The target, a DUF3572 domain-containing protein: MPFSADRAEVLGLKALTWLAGNEELLPIFLGSSGASLSDLRDRVNDPEFLGAVLDFLLMDDSWVMAFCDHEGVPYPSLVEARATLPGGEQVHWT

The starting design, an 85-residue minibinder: QNNPKLKAELKREFLREIRKVKERYRNADESPEKRREFKRALANIFDKYGPLLSAMETPKERKRARKAFRKALRKRLRKRFKLNR

The site lay mostly on the target's helices. Binder helices 1 and 2 covered a largely nonpolar surface that included target L13, L16, T17, A20, L37, L40 and V44, while binder R35, K39 and D47 formed salt bridges with the target's charged D6, E9 and R41. Binder helix 3 ran across target P27, I28, S32, M59 and W63 and reached the acidic pair D60 and D61.

All structures here were computed rather than measured, as was every verdict on whether binding rose, fell or held. Each round made one or more replacements in the best design so far, called the reference.

Round 1 made L42Q in helix 2, a variant expected to bind more weakly than the reference. The leucine had rested against target T17. The glutamine hydrogen-bonded to T17 and the backbone of target L13 and reached target V44, while binder F14 and K22 lost touch with target L26 and H70, respectively. The new bonds probably did not repay the cost of taking an amide out of water, and L42 stayed.

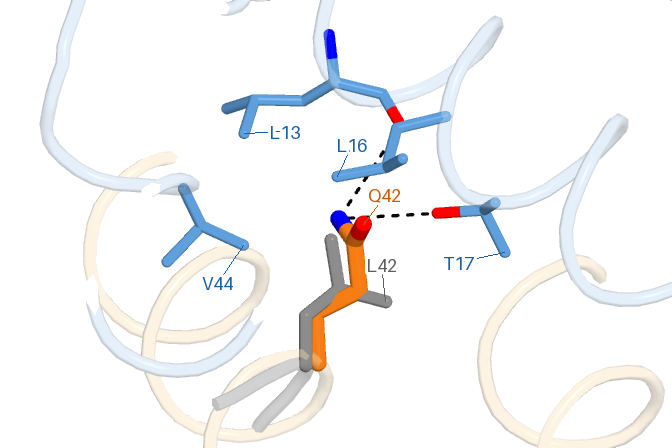
L42Q, with the old side chain in gray, the new one in orange, and target L13, L16, T17 and V44 in blue. Throughout, dashed lines are the polar contacts of just the one model drawn; the description keeps to bonds found in a majority of the models.

Round 2 assessed E30H+F69Q, and its predicted binding was on par with the reference. In the binder's loop, histidine kept the glutamate's contacts with target D6 and R7 and added V10. In helix 3, glutamine retained target S32 but gave up I28 and M59, and binder L73 also left M59. Either both replacements mattered little or they offset each other, and neither was kept.

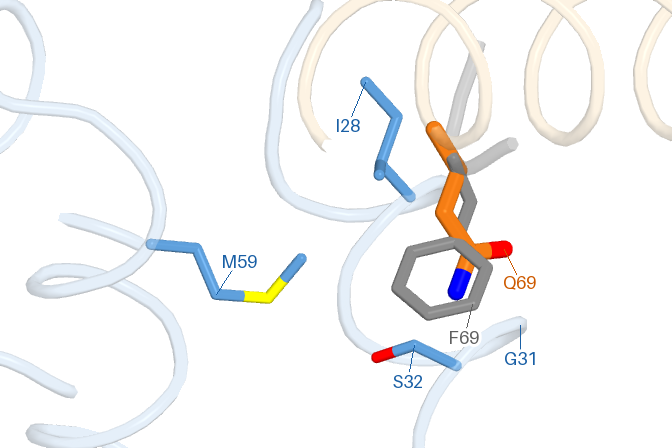
F69Q beside target I28, G31, S32 and M59.

Introducing I18Q+L53M in round 3 greatly decreased predicted affinity. In helix 1, Q18 still lay against target T17 and A20 and added a hydrogen bond to the A20 backbone. In helix 2, M53 met target L37 as leucine had. Binder K11 and K22 gained interactions, but binder F14 lost target L26 and binder L15 lost target E23. A polar group at position 18 may have unsettled helix 1, though the methionine could share the blame. The pair was dropped.

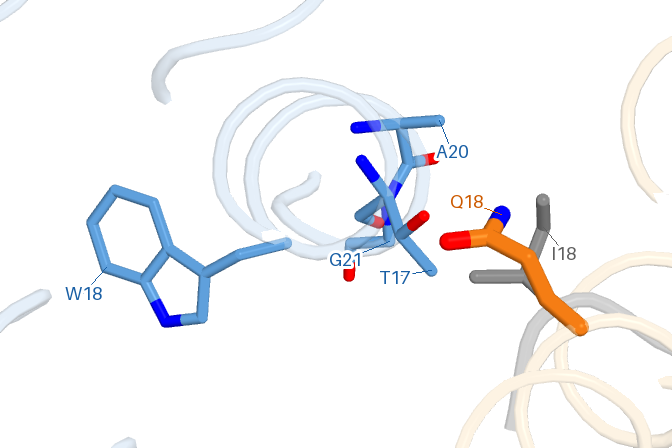
I18Q with target T17, W18, A20 and G21.

When it came to K22A+F46Y in round 4, modelled binding got worse. In helix 1, the lysine had reached target T17 and H70, whereas alanine only grazed T17. In helix 2, tyrosine kept the phenylalanine's contacts with target L37, L40, R41 and V44 but lost L16 and A20, perhaps because its hydroxyl suited that nonpolar pocket poorly. New hydrogen bonds from binder R19 and R26 to the target backbone apparently did not compensate. Either replacement could have caused the decline, and both were discarded.

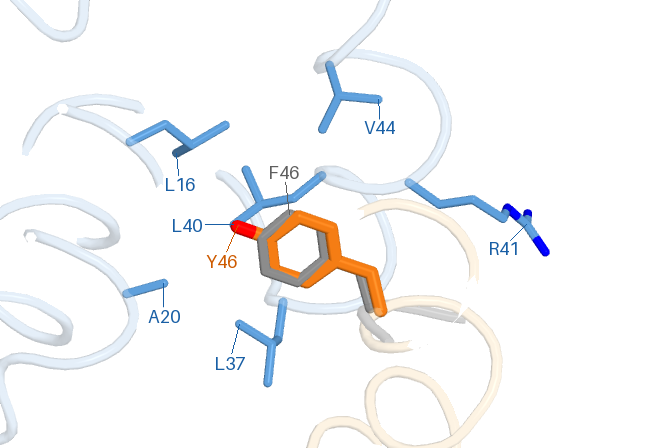
F46Y among target L16, A20, L37, L40, R41 and V44.

The L53I variant of round 5 was expected to bind about as well as the reference. Both isomers leaned on target L37 from helix 2, suggesting that this contact tolerated a change in branching. The leucine stayed.

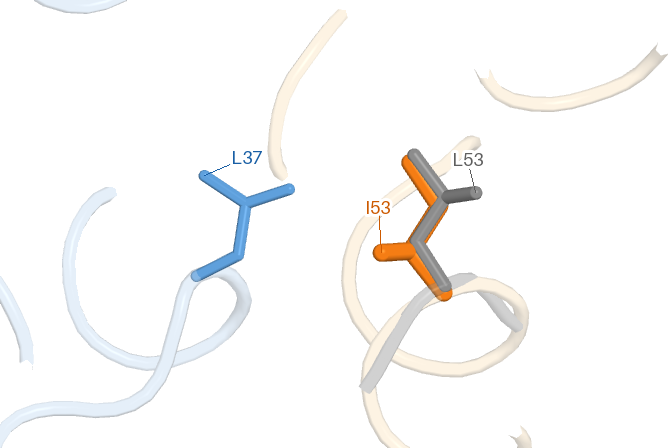
L53I next to target L37.

Round 6 examined F14D+F38Y, whose predicted binding was far weaker than that of the reference. F14 in helix 1 had covered target A20, L26 and L37, and F38 in helix 2 had lain against target L13 and K14. The variant could not be placed reliably on the target, so its contacts were unknown. A carboxylate facing a nonpolar patch was a plausible cause, but the tyrosine was never tested alone. Neither was retained.

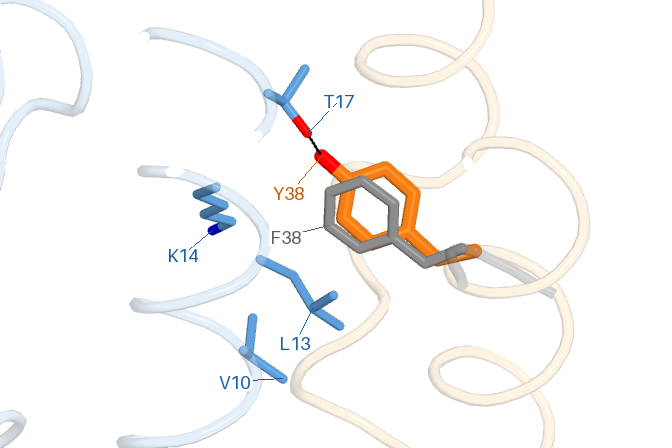
F38Y with target V10, L13, K14 and T17.

Introducing S54D into helix 2 in round 7 increased predicted affinity. The serine had only brushed target S36, L37 and S38. Aspartate settled against S36 and L37 and hydrogen-bonded to S36, S38 and the backbone of L37 and S38. Here a target loop ran into a helix, and such helix starts typically expose backbone NH groups, which probably made a carboxylate a good partner. The S54D design became the reference.

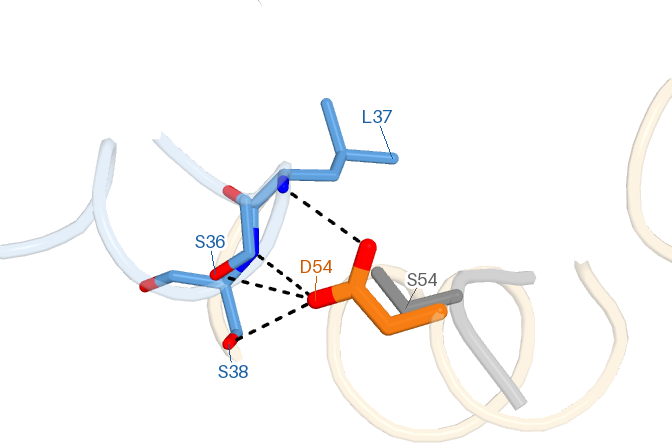
S54D beside target S36, L37 and S38.

As for L42E in round 8, predicted binding got much worse. The leucine had contacted target T17, but no dependable bound arrangement emerged for the glutamate variant. Together with L42Q, this suggested that position 42 needed a nonpolar side chain, since burying a charge usually costs even more than burying an amide. L42 again stayed.

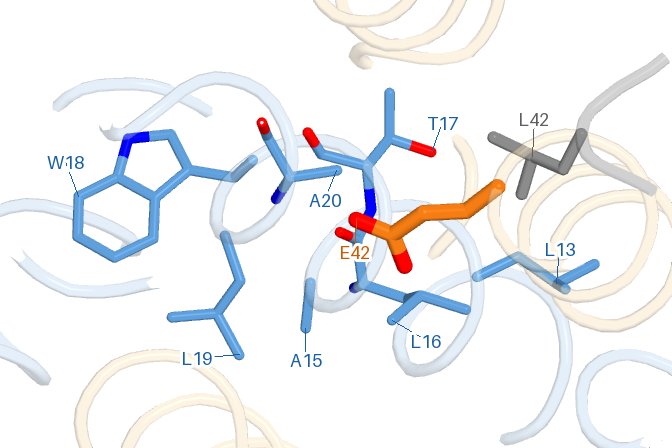
L42E laid onto the earlier design's pose, with target residues including L13, L16, T17 and A20.

Round 9 produced R35F, expected to bind on par with the reference. This helix 2 arginine had touched target V10 and formed salt bridges with D6 and E9. Phenylalanine instead lay against target E9, V10 and L13. Binder K39 also lost its bridge to E9, while it and binder L42 gained nonpolar contacts. Added packing seemed to balance the lost charge pairs, and R35 was retained.

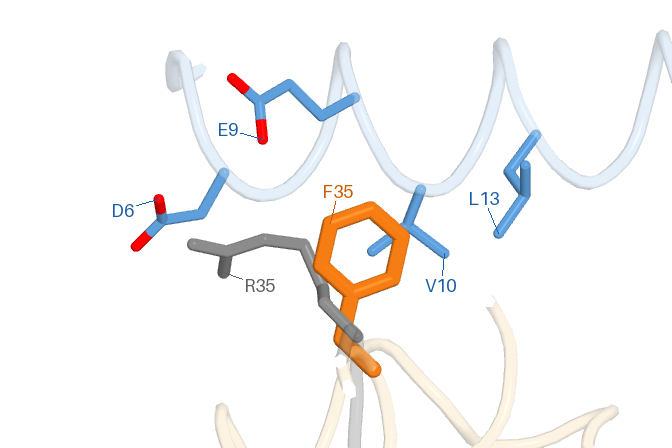
R35F with target D6, E9, V10 and L13.

The variant assessed in round 10 was L15V+D47P, and its computed binding was far weaker than the reference's. In helix 1, the shorter valine kept target G21 but no longer reached E23. In helix 2, proline still touched target R41 but could not replace the aspartate's salt bridge. Binder F14, A43 and P51 also lost target L26, R41 and S38, respectively. Proline lacks a backbone NH and may have distorted the helix, although its effect could not be separated from the valine's. Both were dropped.

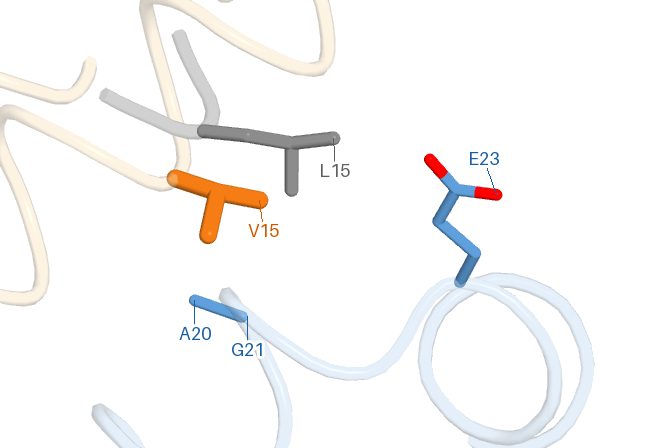
L15V near target A20, G21 and E23.

Introducing A65S+R76F into helix 3 in round 11 raised predicted affinity. Serine sat against target P27 just as alanine had. In the reference, R76 had touched target M59 and W93, whereas phenylalanine touched only M59. Aromatic rings often pair well with methionine, but the contacts alone did not explain the gain, and neither replacement could be credited separately. Both joined S54D in the new reference.

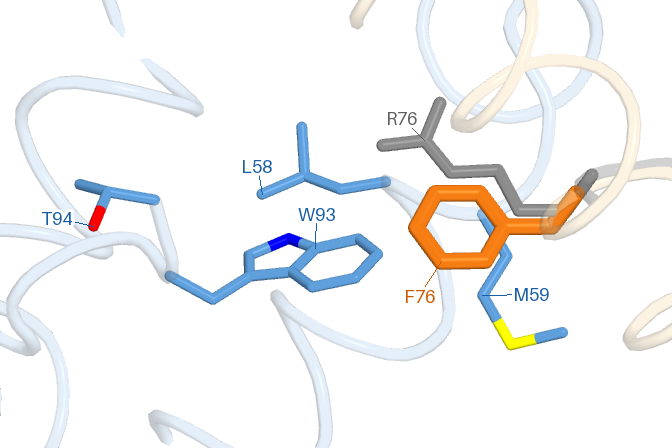
R76F with target L58, M59, W93 and T94.

With F46W+A68F in round 12, modelled binding got much worse. Tryptophan in helix 2 kept target A20, L37, L40 and R41 but lost L16 and V44. Phenylalanine in helix 3 met target I28, as alanine had. Both replacements added bulk without finding new partners, so crowding at either position was a possible cause. Neither was carried forward.

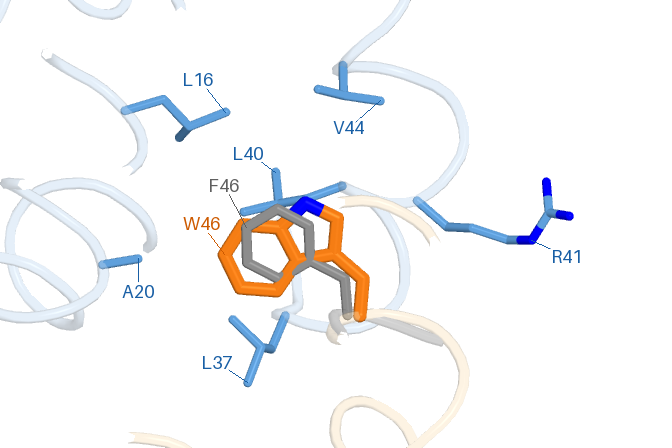
F46W among target L16, A20, L37, L40, R41 and V44.

The L73I variant of round 13 was expected to bind more weakly than the reference. Both side chains contacted target M59 from helix 3, so the contacts offered no explanation. Isoleucine branches closer to the backbone and may have suited the helix or the methionine less well. L73 stayed.

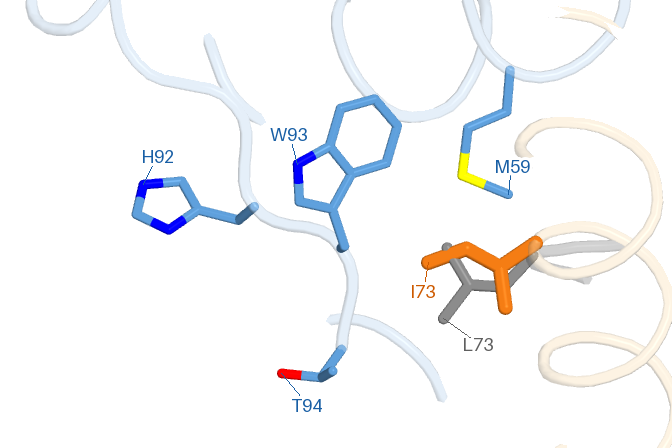
L73I beside target M59, H92, W93 and T94.

Round 14 assessed K75R, and its predicted binding matched the reference's closely. Arginine preserved the salt bridge from helix 3 to target D60, as one positive side chain often can for another. The reference was unchanged.

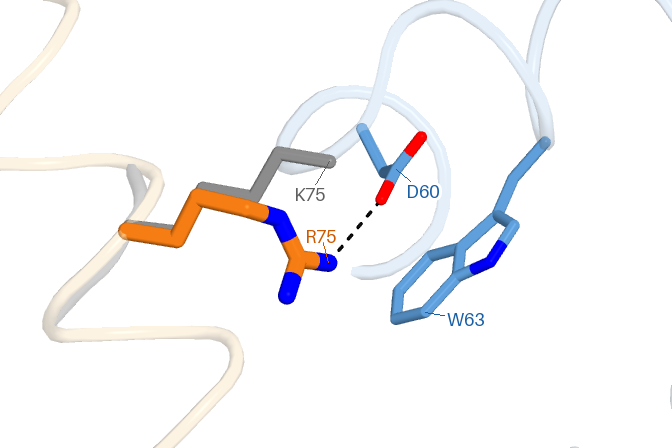
K75R with target D60 and W63.

Introducing K75N in round 15 left predicted affinity about the same. Asparagine gave up the bridge to target D60 and made no lasting contact in its place. Read alongside K75R, this implied that the bridge contributed little, as is common for charge pairs exposed to water. The lysine remained.

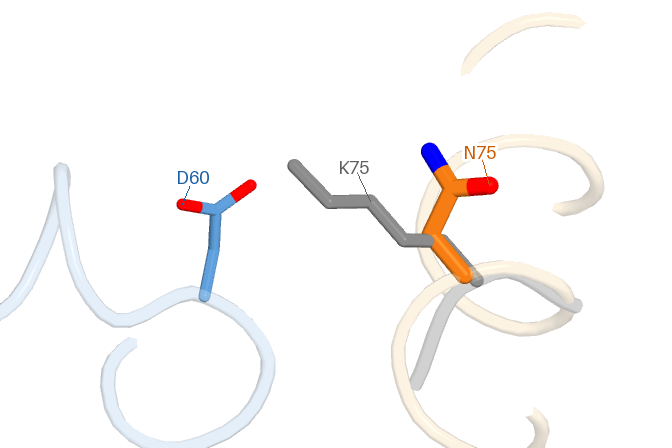
K75N near target D60.

When it came to F81Y in round 16, computed binding stayed roughly where it was. Neither ring at this helix 3 position held a consistent contact with the target, so the added hydroxyl presumably had little to affect. It was not adopted.

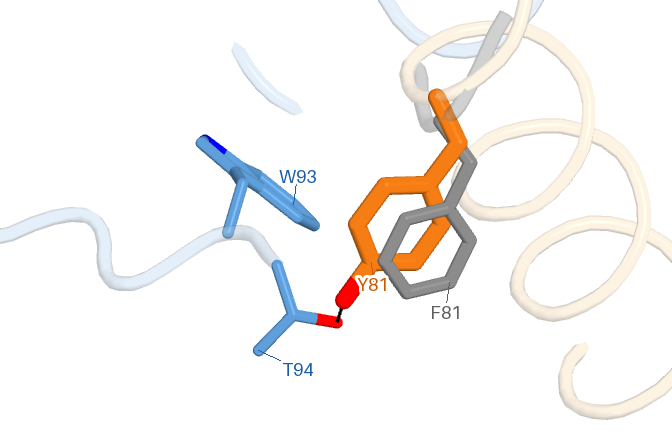
F81Y with target W93 and T94.

The best design overall was S54D+A65S+R76F, predicted to bind better than the start, with a confidently modelled interface: QNNPKLKAELKREFLREIRKVKERYRNADESPEKRREFKRALANIFDKYGPLLDAMETPKERKRSRKAFRKALRKFLRKRFKLNR

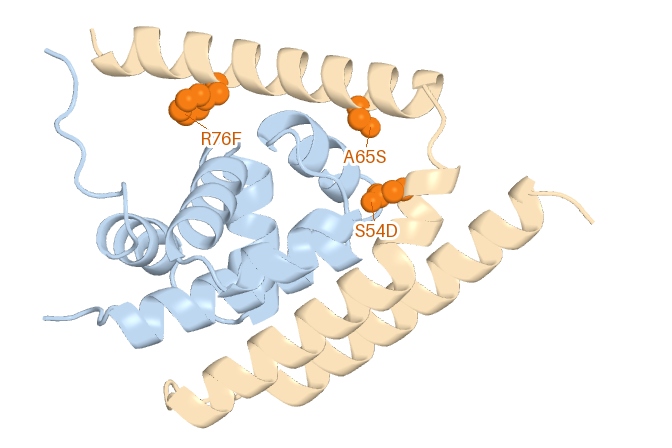
The whole final complex, with the target in pale blue, the binder in pale orange, and the side chains of S54D, A65S and R76F as orange spheres.

For this target, the predictions favored a nonpolar core with a well-placed polar anchor. The core comprised binder F14 and I18 in helix 1 and F38, L42 and F46 in helix 2, covering the surface around target L13, T17, A20 and L37. The anchor was an aspartate at binder position 54, hydrogen-bonded to target S36, L37 and S38, and it was the only gain traced to a single replacement. On helix 3, the predictions favored leucine over isoleucine at 73 against target M59, and serine at 65 together with phenylalanine at 76. Binder positions 35, 53, 75 and 81 tolerated the single replacements tried, even where these removed salt bridges.

The predictions argued most directly against a polar or charged side chain at binder position 42, even one that added hydrogen bonds. With less certainty, because these came in pairs, they also disfavored polar residues at 14 and 18, rings larger than phenylalanine at 46, added bulk at 68 and proline at 47.